Target, a bacterial dihydrofolate reductase: MPEIVAIAAVARNGVIGAGGAIPWHVPGDLPRFKRLTKGHVLIMGRKTYESIGRPLPGRSTIVITRNPAWGADGVEVVGSVDRAITRAQQIDPDGPVFIAGGGDIYRAALVRTDRLEITEVDLAPRGDATFPAIDADQWVQTGRDDDHDGFAWVSYTRRV

Starting binder, a 69-residue minibinder: SEEEFNKLEDEITKVLSKKNMNEEDYKEALELLRKIAEIISPEDLEDLKALLAMFYGDKIKKVIKEYRK

Co-folded model of the target and the binder:
């Protein structure tokens, strides 16, 4: 089983950045996302994919939707998180496999997720999409890079 | 250079992070994208455009549309 990693930028109030609706600036977050995900499988919901409008080069992109008529060039389409993970294992059995949102996908995948790579943004903007609560009873910080103004990069793994 | 690219990338993301972008902001983002395009490979530029779309959505889609002209 490849390691399943959720990657997200999350505000103090749980709001996630989606489609540029959230006005925050996180220097280095885009190159960090690139470095972590390049060469790997990337799983996302249809809404997140449509906000990008194209597959990210150098990733194997799997889009989750329950709409059987939906498709896009250069991506694989599945109907559920479980099917996405099964397909991801076939593509890259060594992993890691990244979950890139949206909020409903993070939530549906959480029981299957081994590690969280979170950009914690020190803001509380308005937003509809949220990341599931990172319960300290279930998740332990294994790394923290907070030598930055207004944000930190934090790794979590599931508490044993 | 990697340093020059990082600087330009930071500048374009700062512009795109504004709550309300005016016409000058869109022109600045377009100019920055053009400068970046001069110093990175076409493949890296396509990756950057896709990543910017993921992070900034409609704001960058306007810039990318104008860039193609």
């Amino acid at each position: 089983m490849p390691e399943i990693v959720a990657i997200a930028a999350v505000a103090r109030n749980g709001v996630i950045g989606a489609g540029g609706a959230i006005p925050w600036h996180v220097p280095g977050d885009l190159p960090r996302f690139k470095r972590l995900t390049k060469g790997h499988v990337l799983i996302m919901g249809r809404k997140t994919y449509e906000s990008i409008g194209r597959p990210l080069p150098g990733r194997s992109t799997i889009v989750i939707t329950r709409n059987p008529a939906w498709g896009a060039d250069g991506v694989e389409v599945v109907g559920s998180v479980d099917r996405a993970i099964t397909r991801a294992q076939q593509i890259d059995p060594d992993g890691p496999v990244f979950i890139a949102g949206g909020g409903d996908i993070y939530r549906a995948a959480l029981v299957r997720t081994d590690r969280l790579e979170i950009t914690e943004v020190d803001l509380a903007p308005r937003g509809d999409a949220t990341f599931p609560a990172i319960d300290a009873d279930q998740w332990v910080q294994t790394g923290r890079d907070d030598d930055h103004d207004g944000f930190a990069w934090v790794s979590y793994t599931r508490r044993v | 250079s990697e340093e020059e690219f990082n600087k330009l990338e930071d500048e374009i993301t700062k512009v795109l992070s504004k709550k309300n972008m005016n016409e000058e902001d869109y022109k600045e983002a377009l100019e920055l994208l053009r400068k970046i395009a001069e110093i990175i490979s076409p493949e890296d530029l396509e990756d950057l455009k896709a990543l910017l779309a993921m992070f900034y959505g409609d704001k960058i889609k306007k810039v990318i549309k104008e860039y193609r002209k």

The binder's third helix lies against a hydrophobic patch formed by the target's Leu30, Phe33, Ile52 and Leu56, bordered by the basic Lys34, Lys38, Arg54 and Arg59. Its first helix runs past the target's His25 and Pro31, and its fourth reaches the target's Glu50 and Ser51. All structures and effects on binding here are computed, not measured. Each design is compared with its parent, the best design so far, and substitutions are always in the binder.

Problem. Asp47, in the third helix, forms salt bridges with the target's Lys38 and Arg59 and rests on its Pro57. What does glutamate in place of Asp47 do?

Solution. Computed binding goes up, and this design becomes the parent. Glu47 keeps those contacts and also lies against the target's Lys34 and Lys38. The extra methylene probably lets it pack along the lysines while still pairing its charge. Binder Met54 also gains a backbone hydrogen bond to target Gly19.

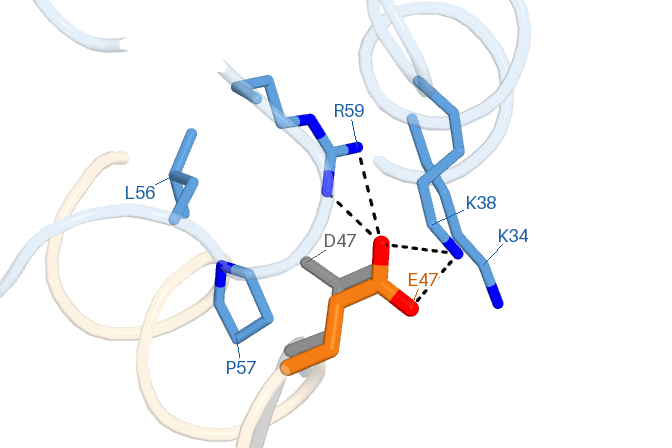
Glutamate in place of Asp47 near target Lys34, Lys38, Pro57 and Arg59, with the old side chain gray, the new one orange and the target's residues blue. In every panel, a dashed line is a polar contact in that particular model; the text goes by what most predictions agree on, which may be fewer bonds.

Problem. Glu9, in the first helix, grazes the target's Leu30 and Pro31. Phe55, in the third, packs against the target's Asp29, Leu30 and Phe33 and makes a backbone hydrogen bond to its Gly20. How does a design fare with tyrosine in place of Glu9 and asparagine in place of Phe55?

Solution. It comes out far behind in the prediction, and the binder shifts position. Tyr9 rests on target Leu30, while Asn55 leaves the hydrophobic patch for target Ile22. Losing the ring's packing is a plausible cost, but either substitution could be responsible.

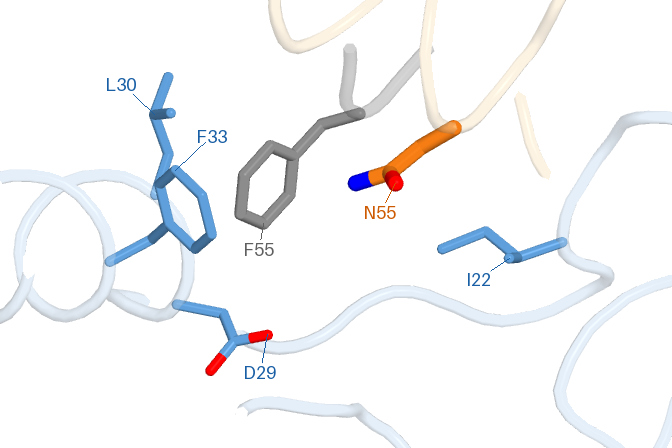
Asparagine in place of Phe55, with target Ile22, Asp29, Leu30 and Phe33.

Problem. What about tyrosine in place of Glu9 alone, at its light contact with target Leu30 and Pro31?

Solution. This is predicted to be very damaging. Tyr9 packs on both residues and hydrogen-bonds to the backbone of target Leu30, but binder Met54 and Phe55 lose their backbone bonds to target Gly19 and Gly20. Accommodating the ring may pull the third helix out of register.

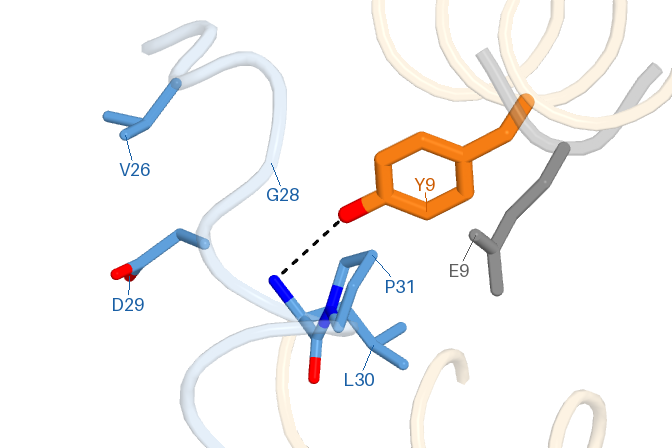
Tyrosine in place of Glu9, with target Asp29, Leu30 and Pro31.

Problem. And asparagine in place of Phe55 alone, replacing the ring that sits on target Asp29, Leu30 and Phe33?

Solution. Computed binding goes down, though less than with the pair. Asn55 again packs on target Ile22 and bonds to it through the backbone. A small polar amide is probably poor cover for the hydrophobic surface it leaves.

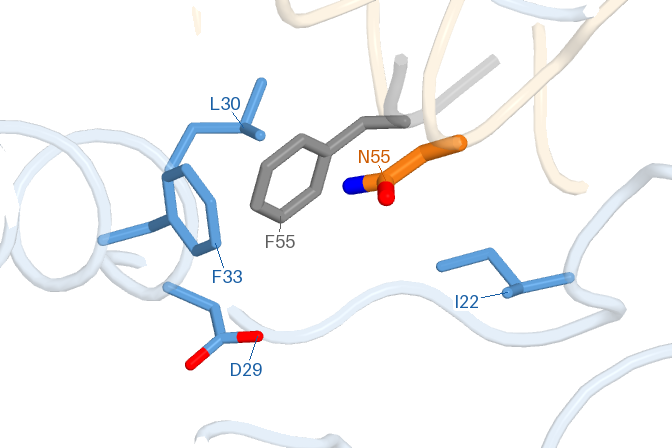
Asparagine in place of Phe55 as a single substitution, with target Ile22, Asp29, Leu30 and Phe33.

Problem. Ala53, in the third helix, touches target Ile52, and Phe55 covers target Leu30 and Phe33. What follows from serine in place of Ala53 and valine in place of Phe55?

Solution. The design falls far behind in the prediction. Ser53 still touches target Ile52. Val55 keeps the backbone bond to target Gly20 but loses the ring's packing, so it is probably too short, although the serine may share the blame.

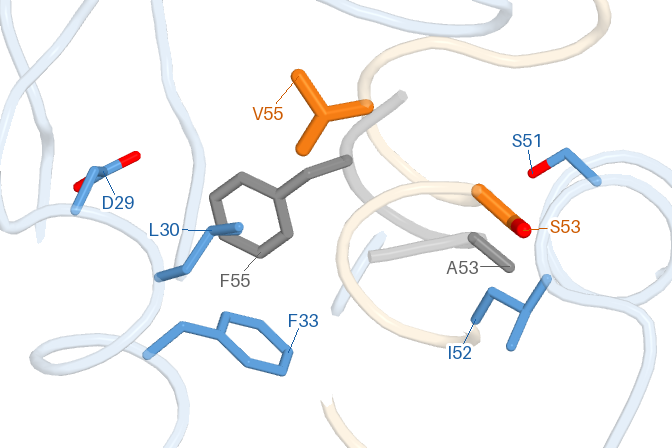
Valine in place of Phe55 and serine in place of Ala53, with target Leu30, Phe33 and Ile52.

Problem. Glu47 sits among the target's Lys34, Lys38 and Arg59, and Met54, in the third helix, packs on its Phe33 and Ile52. What happens with aspartate in place of Glu47 and phenylalanine in place of Met54?

Solution. Computed binding drops. Phe54 extends its contacts to target Thr48 and Ala100, but Asp47 gives up the packing along the lysines. Undoing the earlier gain could explain the loss, so the ring's own effect stays open.

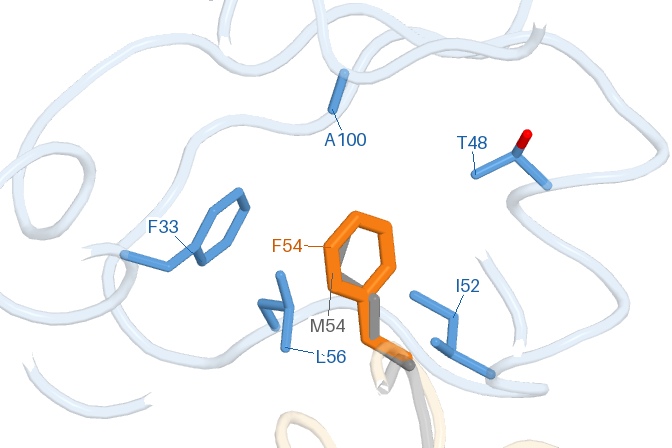
Phenylalanine in place of Met54, with target Phe33, Thr48, Ile52 and Ala100.

Problem. How does leucine in place of Phe55 fare, at the contact with target Asp29, Leu30 and Phe33?

Solution. It comes out behind in the prediction. Leu55 reaches only target Leu30, and the backbone bonds to target Gly19 and Gly20 disappear. Hydrophobicity alone seems insufficient without the ring's length and flat shape.

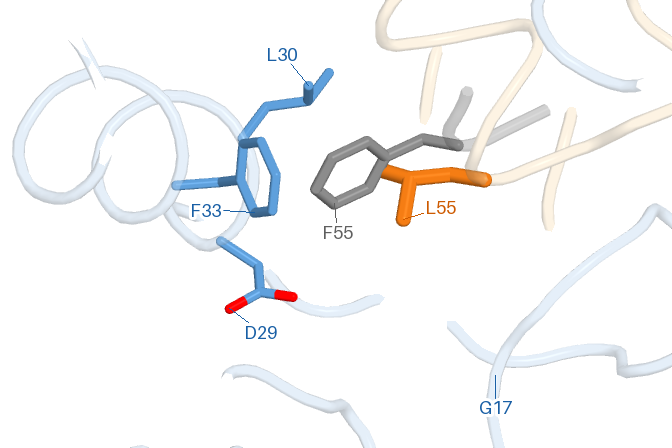
Leucine in place of Phe55, with target Asp29, Leu30 and Phe33.

Problem. Ser17, in the first helix, hydrogen-bonds to target His25, and Lys19, in the following loop, lies on target Pro23. What do aspartate in place of Ser17 and serine in place of Lys19 do?

Solution. The pair is predicted to be damaging. Asp17 keeps the hydrogen bond, but Ser19 hardly reaches the proline, and binder Lys14 comes off target His25. Thinner packing along this loop may be the cause, though neither substitution is isolated.

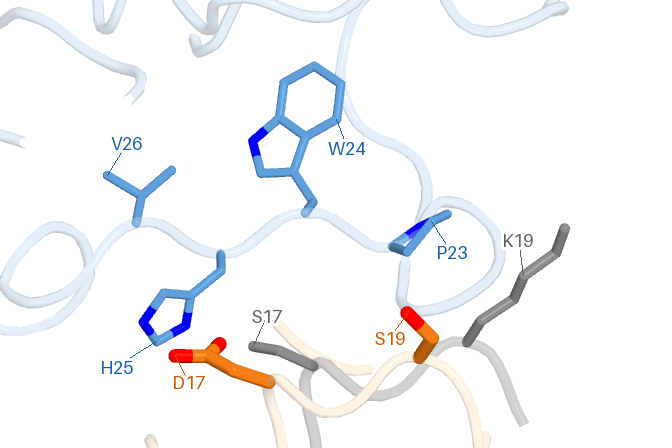
Aspartate in place of Ser17 and serine in place of Lys19, with target Pro23, Trp24 and His25.

Problem. Asn22, in a loop, has no lasting contact with the target, while Ala50, in the third helix, sits against target Arg54 and Leu56. What about aspartate in place of Asn22 and phenylalanine in place of Ala50?

Solution. Computed binding goes down sharply. Asp22 also makes no lasting contact. Phe50 touches the same residues as the alanine, while binder Met54 loses its bond to target Gly19. The ring may prop the helix away, but an effect of the aspartate cannot be excluded.

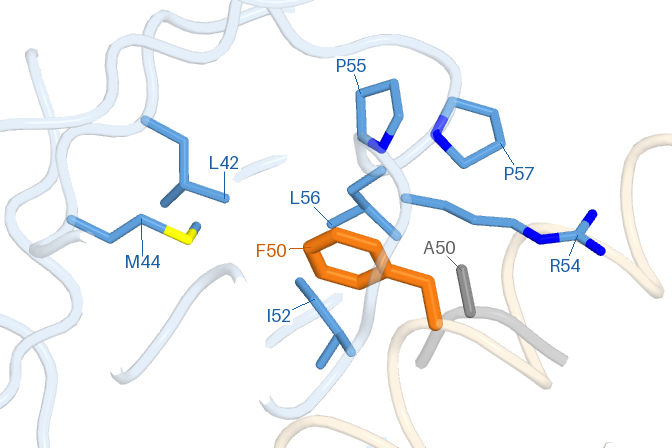
Phenylalanine in place of Ala50, with target Ile52, Arg54 and Leu56.

Problem. Glu9 brushes target Leu30 and Pro31, and Ala53 touches target Ile52. What is the effect of arginine in place of Glu9 and tyrosine in place of Ala53?

Solution. The pair is predicted to be tolerated, with no clear gain, so the parent stays. Arg9 packs on target Pro31, and Tyr53 on target Ile52 and Arg54. Unless opposite effects cancel, position 53 has room to spare and position 9 does not strictly need a negative charge.

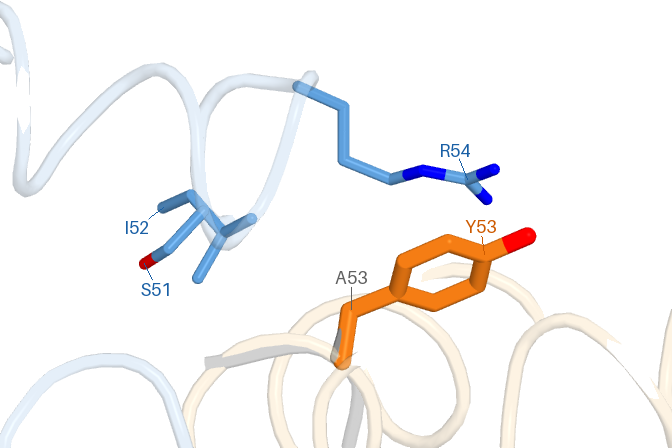
Tyrosine in place of Ala53, with target Ser51, Ile52 and Arg54.

Problem. Thr13, in the first helix, makes only glancing contact with target His25 and Leu30. What does histidine in place of Thr13 do?

Solution. It lands far behind in the prediction. His13 packs on both residues, yet binder Phe55 loses its backbone bond to target Gly20. The ring probably acts as a wedge where there is little room.

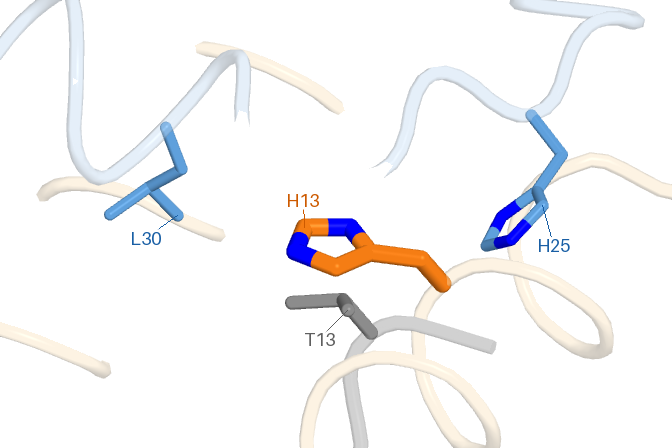
Histidine in place of Thr13, with target His25 and Leu30.

Problem. Ala50 meets target Arg54 and Leu56, and Phe55 meets target Asp29, Leu30 and Phe33. How do phenylalanine in place of Ala50 and arginine in place of Phe55 fare?

Solution. They are predicted to be very damaging, and the binder moves. Phe50 settles among target Phe33, Met44, Thr48, Ile52 and Leu56. Arg55 forms a salt bridge with target Asp29 and packs on and hydrogen-bonds to target Trp24. These contacts apparently fail to make up for the original fit, including the lost packing of binder Lys14 and Ser17 on target His25.

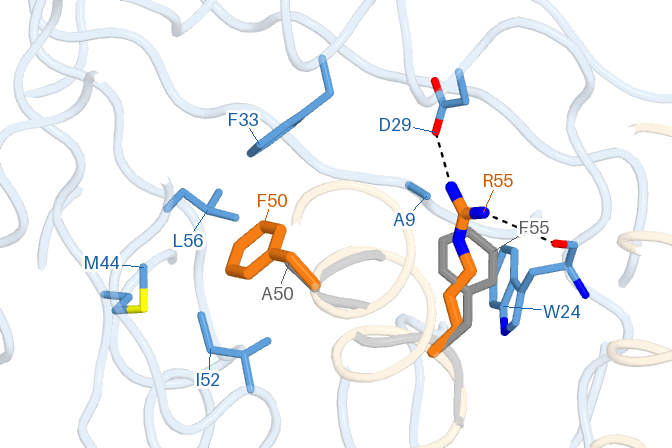
Arginine in place of Phe55 and phenylalanine in place of Ala50, with the old binder laid onto the new pose near target Trp24, Asp29, Phe33 and Ile52.

Problem. Thr13 skims target His25 and Leu30, and Met54 packs on target Phe33 and Ile52. What happens with serine in place of Thr13 and leucine in place of Met54?

Solution. The design comes out ahead in the prediction and becomes the parent, keeping Glu47. Ser13 only grazes target His25, and Leu54 retains the methionine's contacts. Binder Glu9 now packs on target Leu30 and Pro31, and binder Asp10 hydrogen-bonds to target His25. Serine may let the first helix settle closer, or the less flexible leucine may suit the patch, but the credit cannot be divided.

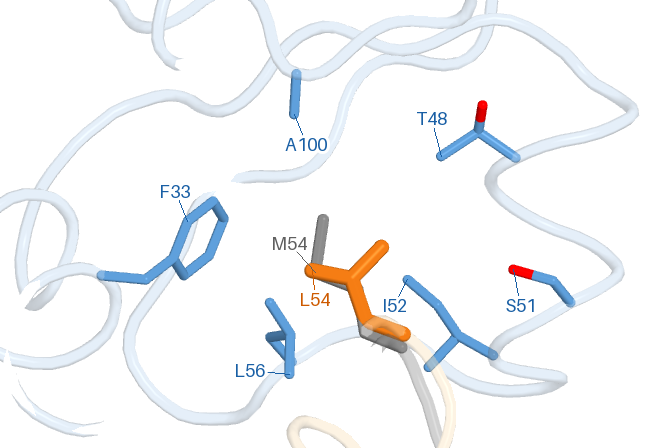
Leucine in place of Met54, with target Phe33, Ile52 and Leu56.

Problem. In this parent, Glu9 packs on target Leu30 and Pro31, while Ser17 rests on target His25 and hydrogen-bonds to the backbone of target Trp24. What about glutamine in place of Glu9 and glycine in place of Ser17?

Solution. Computed binding falls. Gln9 only skims its neighbors, and Gly17 loses the hydrogen bond and the packing. Glycine also tends to destabilize helices, so either substitution could contribute.

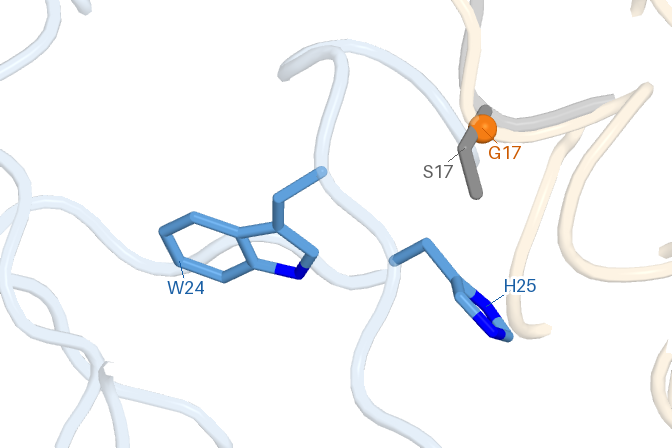
Glycine in place of Ser17, with target Trp24 and His25.

Problem. What does lysine in place of Ala53, next to target Ile52, do?

Solution. Computed binding is about unchanged, and the parent stays. Lys53 still packs on the isoleucine, although binder Ala50 and Lys61 lose some contact. Its charged tip can probably point into solvent.

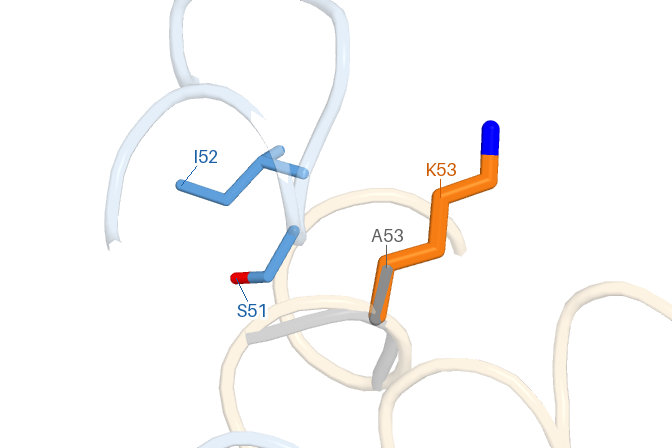
Lysine in place of Ala53, with target Ser51 and Ile52.

Problem. What about glutamine in place of Glu9 alone, against target Leu30 and Pro31?

Solution. It comes out behind in the prediction, so the glycine is not needed for a loss. Gln9 keeps target Pro31 but loses target Leu30. Since arginine appeared tolerated here in an earlier pair, neither that lost contact nor the lost negative charge clearly explains the result.

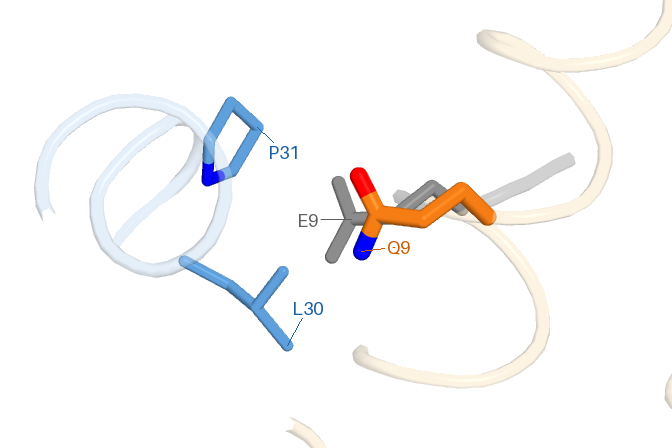
Glutamine in place of Glu9, with target Leu30 and Pro31.

Problem. Lys19 lies on target Pro23, and Ala53 on target Ile52. What follows from glutamate in place of Lys19 and lysine in place of Ala53?

Solution. The design is level with the parent in the prediction and is not carried forward. Both new residues keep the old contacts. As Lys53 alone makes little difference, the charge reversal at position 19 seems harmless, probably because either side chain can lay its methylenes on the proline.

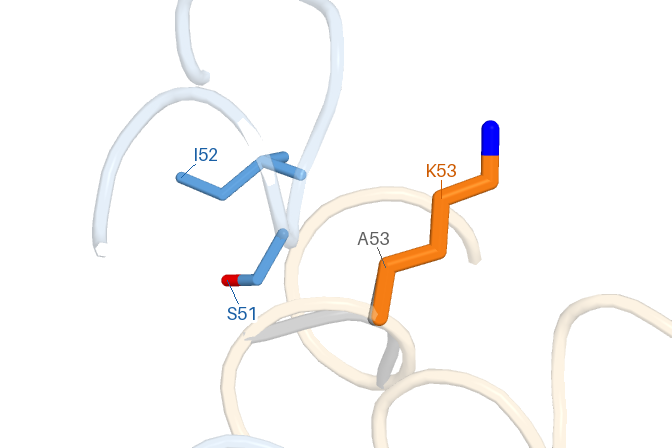
Lysine in place of Ala53, with target Ser51 and Ile52.

Problem. Ser13 grazes target His25. Lys61, in the fourth helix, hydrogen-bonds to the backbone of target Glu50 and Ser51. What do methionine in place of Ser13 and glutamate in place of Lys61 do?

Solution. They are predicted to be damaging. Met13 packs on target Leu30, while binder Glu9 loses that contact and binder Asp10 loses its bond to target His25. Glu61 scarcely touches the target, as a carboxylate cannot donate hydrogen bonds to backbone carbonyls. Crowding at position 13 and the lost bonds at 61 are both plausible causes.

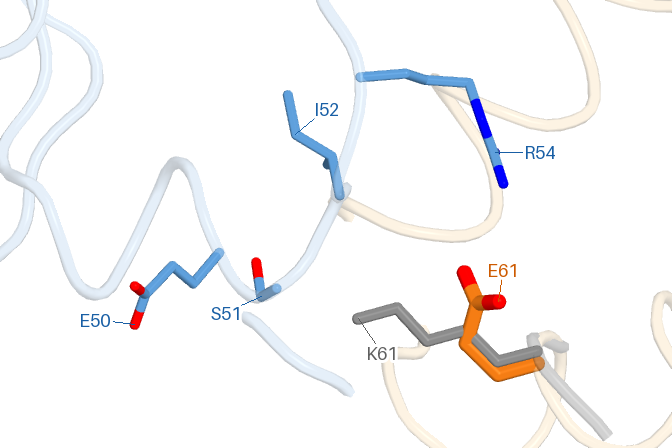
Glutamate in place of Lys61, with target Glu50, Ser51, Ile52 and Arg54.

The best design overall has serine in place of Thr13, glutamate in place of Asp47 and leucine in place of Met54. It comes out far ahead of the starting binder in the prediction, with a confidently modelled interface.

Final binder: SEEEFNKLEDEISKVLSKKNMNEEDYKEALELLRKIAEIISPEDLEELKALLALFYGDKIKKVIKEYRK

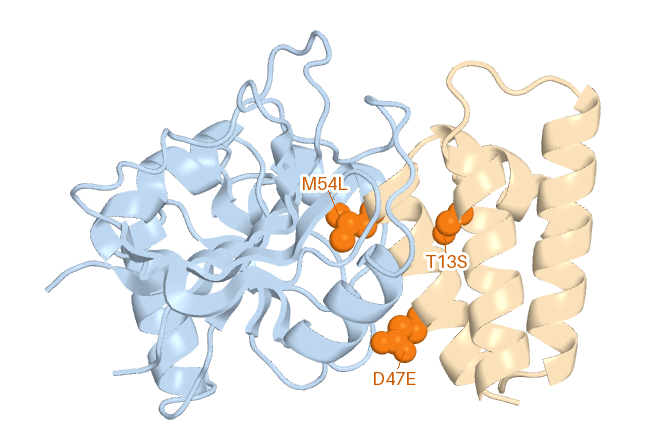
The whole final complex, with the target pale blue, the binder pale orange and the side chains that differ from the start as orange spheres.

Against this target, the predictions favor a third helix that covers the hydrophobic patch with Leu51, Leu54 and Phe55 and holds backbone hydrogen bonds to target Gly19 and Gly20. Phenylalanine at binder position 55 outdoes every replacement tried. At position 47 they favor glutamate, long enough to pack along the target's lysines while pairing with its Lys34, Lys38 and Arg59.

Along the first helix, the predictions favor Glu9 over tyrosine or glutamine, and a small residue at position 13. On evidence from paired substitutions only, they also favor keeping binder Ser17, Ala50 and Lys61. Position 53 accepts larger residues, and position 19 accepts a long side chain of either charge. The main thing they argue against is bulk at positions 9 (tyrosine), 13 and probably 50, where a ring can make contacts of its own while the computed interface as a whole gets worse.